# Fitting a minibinder to a Bacteroidota protein

A lone tryptophan sits among lysine-rich strands and neighbouring loops at the binding site on this target, a carboxypeptidase regulatory-like domain-containing protein from Bacteroidota.

Target sequence: MKRSVYYFLFVLLLFLLSCQKYESQIKGKVTYIALDNSNAYPAFGAVMEKLLVKDDKTEKISAVSVDTNGNYLFEYVTAGQWKIKGTFTSGDTIYEGVSDLIQTNGEDVKTIDLILHFKDTIANE

Starting minibinder, 67 residues: NQNDGSMSKFQRAAIQALAKEIAKILKENGLEDDAEEVVKIFEKIFGSKRMTEYFKQLLYMFLLEDD

All structures and outcomes here are computed predictions, not measurements. Each step makes replacements in the incumbent, the best design so far.

## Step 1

Q: Binder E36, in helix 2, lies near target E59. In the binder's tail, D66 touches the like-charged target D55 and forms a salt bridge with target K57. Is E36K/D66Y predicted to bind more strongly or more weakly than the starting design?

A: More weakly, so the start remains the incumbent. The variant has no reliable modelled placement, and neither replacement can be singled out.

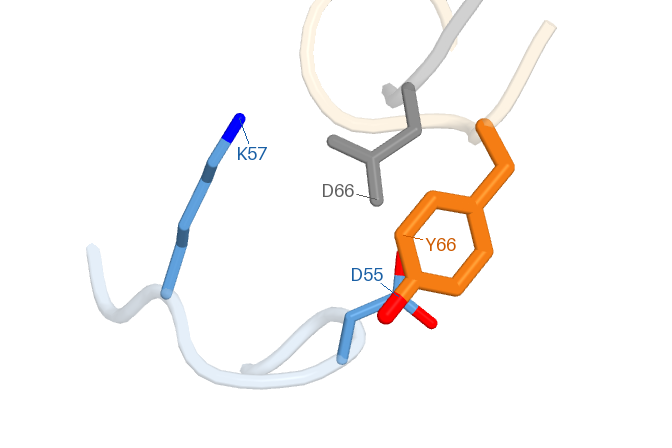
D66Y near target D55 and K57, with the old side chain gray, the new one orange and target residues blue. These views use one predicted model apiece and draw its polar contacts as dashes; a bond that most other predictions lack is treated as absent in the text.

## Step 2

Q: Binder E65, in the tail, rests against target K54. Is it true, as my colleague thinks, that E65P lowers predicted binding?

A: Yes, greatly, and it is discarded. No convincing complex emerges; proline may restrict the tail's backbone or sacrifice a useful negative charge.

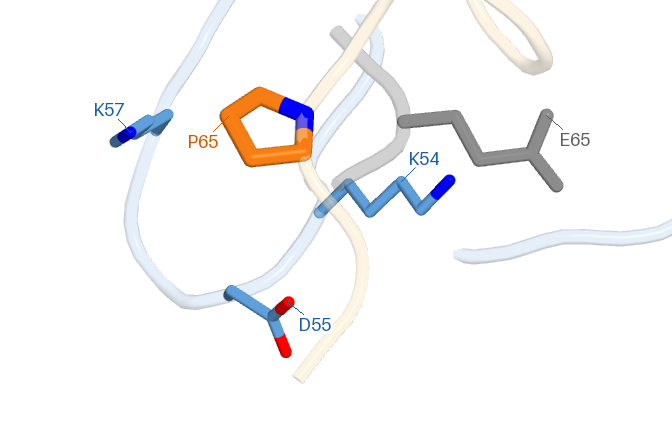
E65P beside target K54, D55 and K57.

## Step 3

Q: Does E65I, replacing that same neighbour of target K54, weaken or strengthen predicted binding?

A: It weakens it sharply, and E65 stays. The docking is again uncertain. Two different nonpolar residues faring badly suggests that glutamate suits this lysine-rich patch.

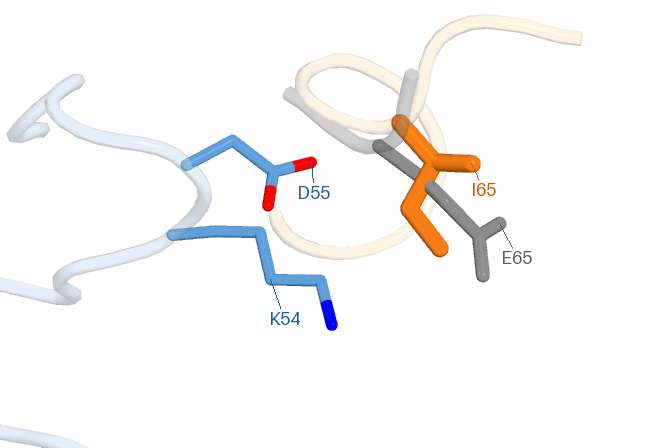
E65I beside target K54 and D55.

## Step 4

Q: Binder D66 pairs with target K57, while its backbone hydrogen-bonds to target D55. Does D66S make a stronger or weaker predicted binder?

A: A stronger one, which becomes the incumbent. Serine keeps the backbone bond and adds its own hydrogen bond to target D55. That bond and the relief of charge repulsion probably outweigh the lost salt bridge.

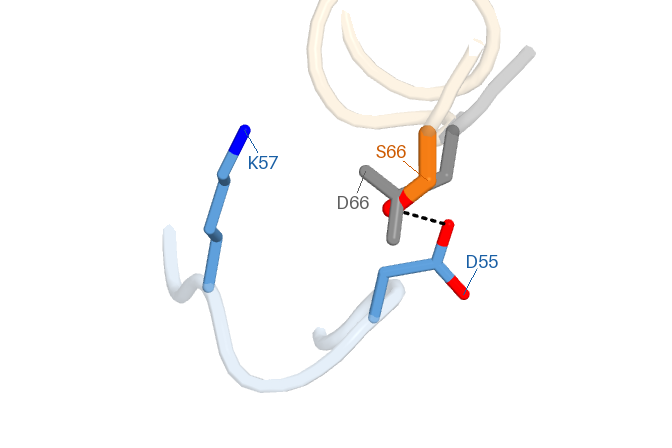
D66S beside target D55 and K57.

## Step 5

Q: In binder helix 3, Y60 lies against target E59 and I61, and L64 against target L52, K54 and K57. Should we expect poorer binding from Y60W/L64A?

A: Yes, predicted binding is far poorer, and the incumbent stands. The variant cannot be placed reliably. Alanine may leave a gap, or tryptophan may crowd the strand.

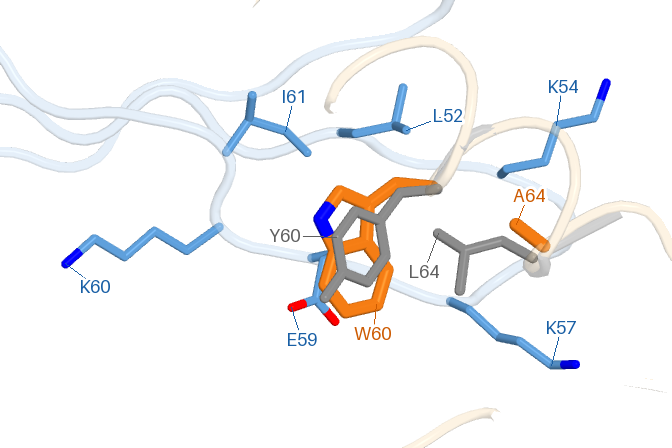
Y60W/L64A overlaid on the earlier pose, near target L52, K54, K57, E59 and I61.

## Step 6

Q: Binder M7 grazes target E23, and binder E53 bonds with target K50 and S62. Binder Y60 meets target E59 and I61, and binder E65 meets target K54. Does M7F/E53K/Y60F/E65Y weaken or strengthen predicted binding?

A: It weakens it greatly and is dropped. No dependable structure results. Placing lysine near target K50 could cause repulsion, but any of the replacements may contribute.

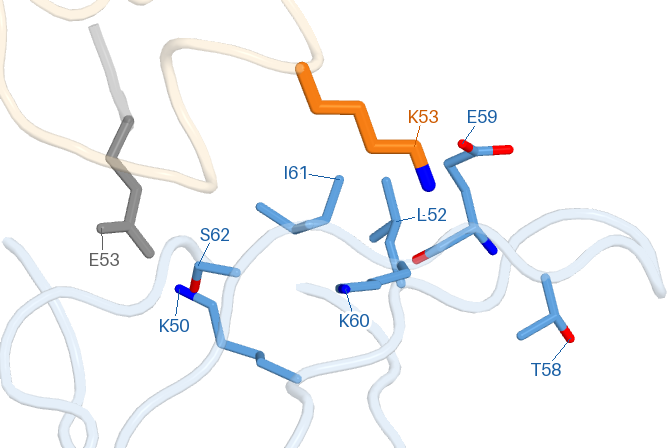
E53K overlaid on the earlier pose, near target K50, I61 and S62.

## Step 7

Q: Binder S6, in the opening loop, has no lasting contact. Binder Q57, in helix 3, hydrogen-bonds to target K50 and the backbone of target Y76 and T78, and leans on target T78 and W82. Is S6P/Q57D a stronger or weaker predicted binder?

A: Stronger, and both replacements carry forward. Binder D57 forms a salt bridge with target K50 and hydrogen-bonds to both the side chain and backbone of target T78. Charge pairing is a plausible reason, although binder P6, still without steady contact, might help by stiffening its loop.

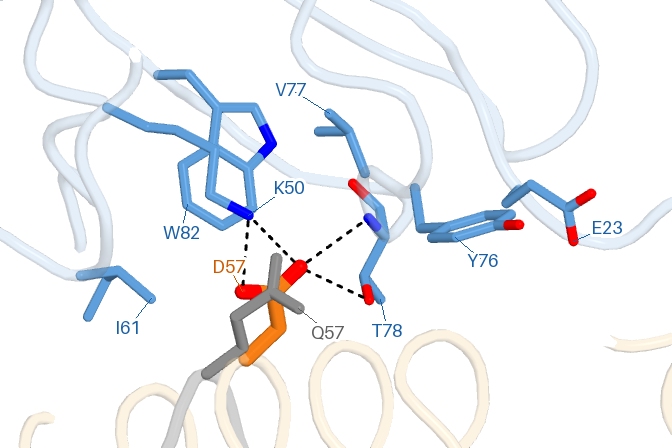
Q57D among target K50, Y76, T78 and W82.

## Step 8

Q: Binder Q2 and E37 lack steady contacts, Y54 in helix 3 rests on target T78, and binder D57 pairs with target K50. My colleague expects Q2S/E37D/Y54R/D57Q to bind more poorly. Does the prediction agree?

A: Yes, so the incumbent holds. Binder R54 reaches the backbone of target Y22, but binder Q57 trades the salt bridge for a hydrogen bond, and binder K49 and M61 lose packing. The missing charge at position 57 may be responsible.

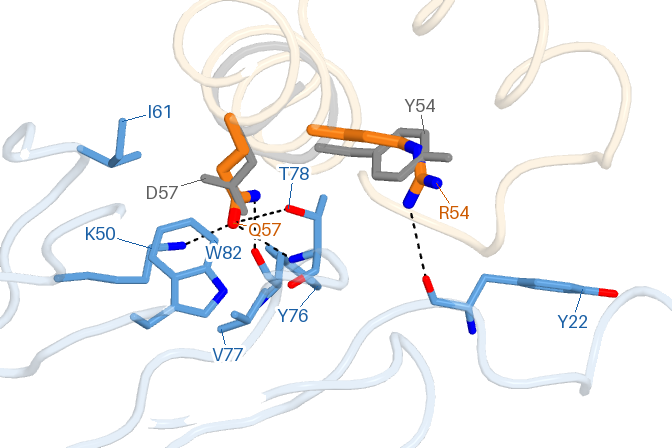
Y54R/D57Q near target Y22, K50, T78 and W82.

## Step 9

Q: Binder E43, in helix 2, has no regular partner, while binder Y54 touches target T78. Does E43H/Y54R weaken or strengthen predicted binding?

A: It strengthens it, giving a new incumbent. Binder R54 hydrogen-bonds to the backbone of target Y22, while binder H43 makes no steady contact. Arginine's reach probably helps with D57 retained, though its effect is not isolated.

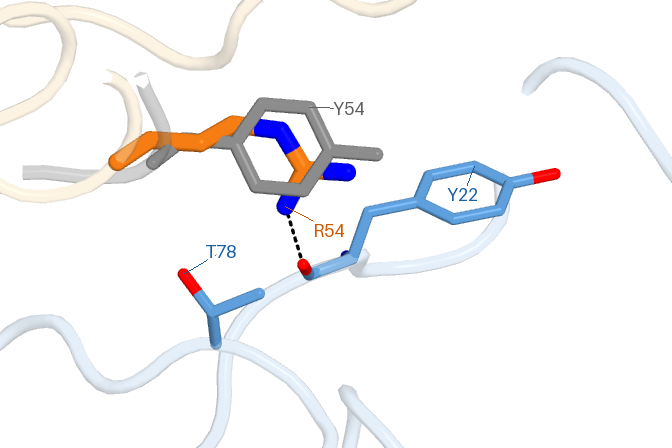
Y54R near target Y22 and T78.

## Step 10

Q: Binder R54, D57 and S66 bond to target Y22, K50 and D55 respectively, and binder L64 nestles among target L52, K54 and K57. Which better describes R54Y/D57Q/L64M/S66D: a stronger predicted binder or a weaker one?

A: A far weaker one, and it is set aside. Its position on the target is unresolved. Undoing three previously accepted replacements probably removes several useful polar interactions together.

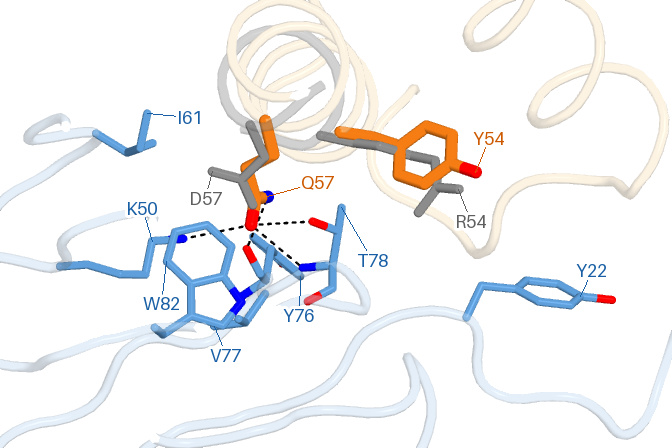
R54Y/D57Q near target Y22, K50, T78 and W82.

## Step 11

Q: Binder S8 and K9, where helix 1 begins, lack steady contacts, as does E37. Binder E53, in helix 3, now lies against target Y76. Is it true that S8T/K9S/E37D/E53V lowers predicted binding?

A: No, it raises it, and this variant becomes the incumbent. Binder S9 and M7 form backbone-to-backbone hydrogen bonds with target C19 and K21 respectively, and binder P6 settles against target Q20 and Y22. Binder V53 keeps the contact with target Y76. The newly engaged loop may explain the gain, but no single replacement earns the credit.

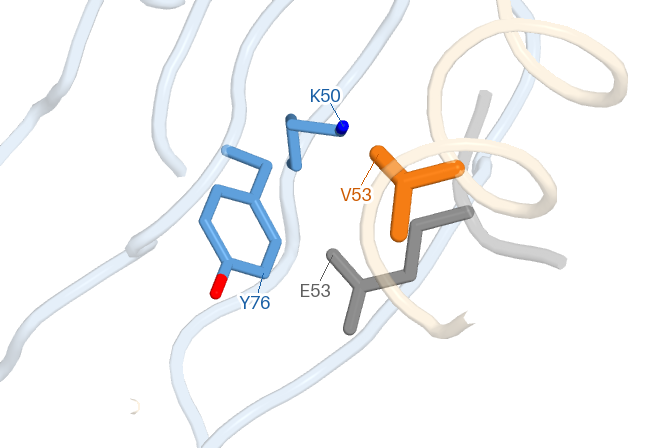
E53V near target K50 and Y76.

## Step 12

Q: Binder R12, in helix 1, touches target K21 and forms a salt bridge with target E23. Binder L64 sits against target L52, K54 and K57. Does R12H/L64I weaken or strengthen predicted binding?

A: It weakens it severely, so neither replacement is kept. Binder I64 preserves leucine's contacts, but H12 loses its hold on the target, and binder M7 loses its backbone bond. Histidine, shorter and mostly neutral, probably cannot stand in for arginine.

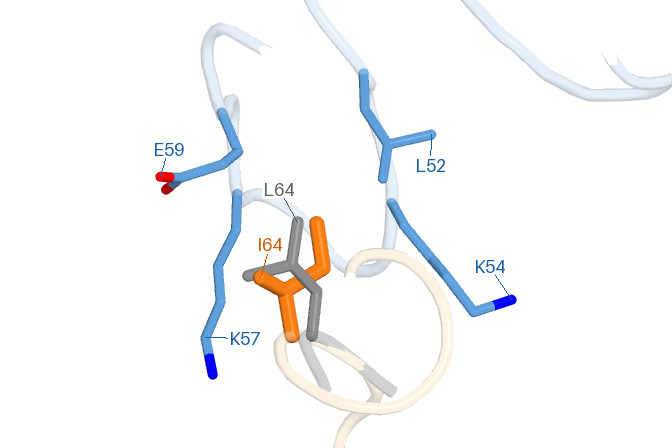
L64I among target L52, K54, K57 and E59.

## Step 13

Q: Binder M61, in helix 3, spans target L52, T78 and W82. Binder L64 supplements its packing with a backbone hydrogen bond to target K57. Is M61I/L64M predicted to be stronger or weaker than the incumbent?

A: Weaker, and it is dropped. Binder I61 reaches only target L52, while binder M64 spreads to target T58 and E59 but loses the hydrogen bond. Branched isoleucine may be too short to bridge this surface, though either replacement could matter.

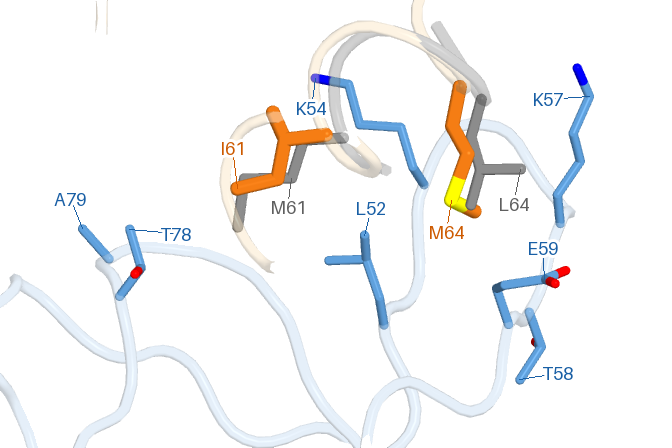
M61I/L64M near target L52, K57, T58, E59 and T78.

## Step 14

Q: Binder T8 just brushes target C19, and binder L64 lies among target L52, K54 and K57. My colleague suspects T8I/L64F binds more poorly. Is that the prediction?

A: Yes, by a wide margin, and the incumbent remains. No trustworthy arrangement is available to explain why. Phenylalanine may be too bulky, or isoleucine may disturb the binder's opening loop.

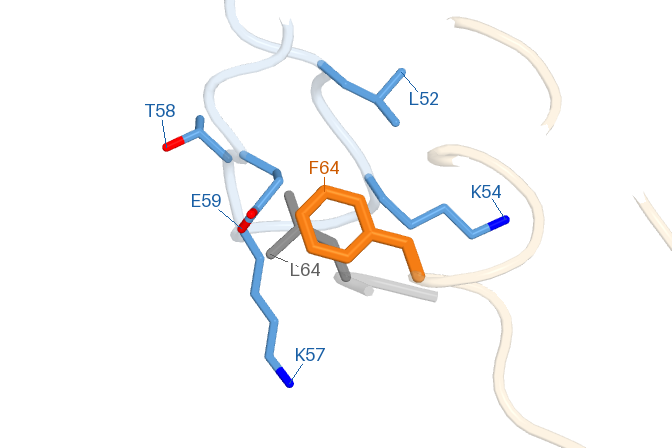
L64F among target L52, K54, K57, T58 and E59.

## Step 15

Q: Binder V53 contacts target Y76, and binder R54 now only skims target T78. Does V53E/R54Y weaken or strengthen predicted binding?

A: It weakens it, so V53 and R54 stay. The restored residues lie against those same partners, but binder P6 leaves target Y22 and binder M7 loses its bond to target K21. The cost may be indirect, since the local contacts explain little.

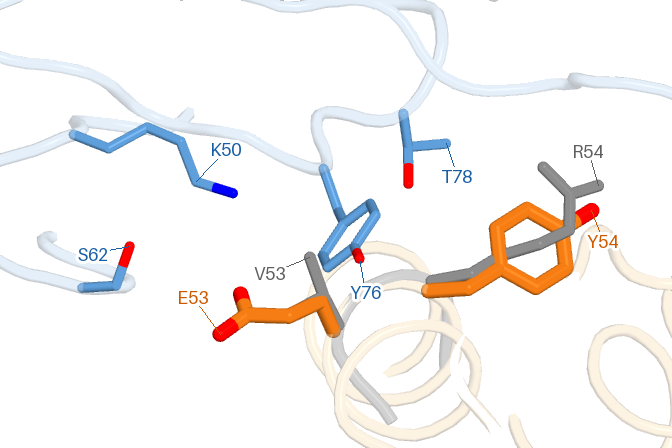
V53E/R54Y near target K50, S62, Y76 and T78.

## Step 16

Q: Binder N1 has no lasting contact, and binder T8 lightly touches target C19. Does N1L/T8V make a stronger or weaker predicted binder?

A: A weaker one, leaving the incumbent unchanged. Binder V8 meets target K21, but binder P6 loses its packing and M7 its backbone bond. Swapping threonine's hydroxyl for a methyl group may shift the loop, though N1L could also contribute.

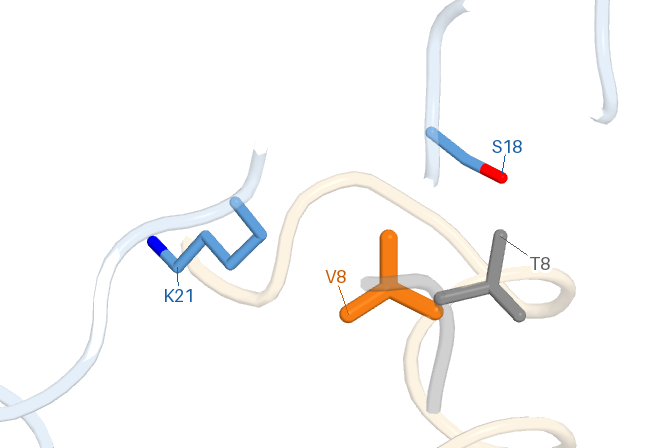
T8V near target S18 and K21, with the old binder overlaid on the new pose.

## What the target wants

The best design comes from step 11 and carries S6P/S8T/K9S/E37D/E43H/E53V/Y54R/Q57D/D66S. Its predicted binding is far better than the start's, and its interface is modelled with confidence.

Final sequence: NQNDGPMTSFQRAAIQALAKEIAKILKENGLEDDAEDVVKIFHKIFGSKRMTVRFKDLLYMFLLESD

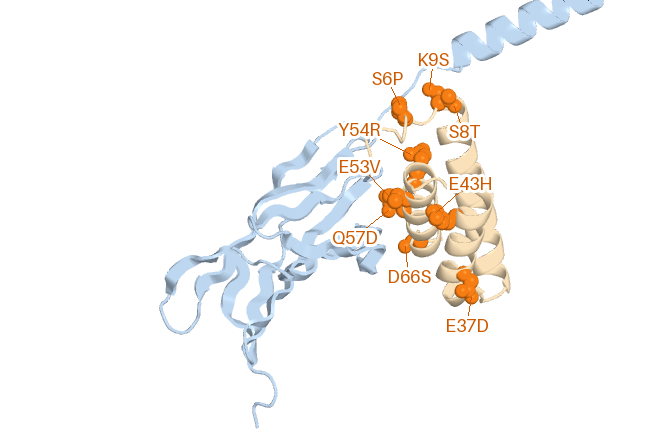
The final complex, with the target pale blue, the binder pale orange and side chains that differ from the start as orange spheres.

The predictions favor an interface built on binder helix 3. Aspartate at 57 pairs with target K50, a long, flexible methionine at 61 reaches target L52 and W82, and leucine at 64 fits among target L52, K54 and K57. Valine at 53 and arginine at 54 are favored together. Binder K49 and R50 complement target E75 and E23, while binder Y60 covers target E59 and I61.

At the flanks, the predictions favor binder R12 against target E23, and a loop with proline at 6 and small polar residues at 8 and 9, whose backbone pairs with target C19 and K21. The tail does best with glutamate at 65 and serine at 66.

They disfavor proline or isoleucine at binder position 65 and an acid at 66 beside target D55. Glutamine at binder position 57, histidine at 12, isoleucine at 61, nonpolar residues at 8 and departures from leucine at 64 also look best avoided, although those comparisons all involve other replacements.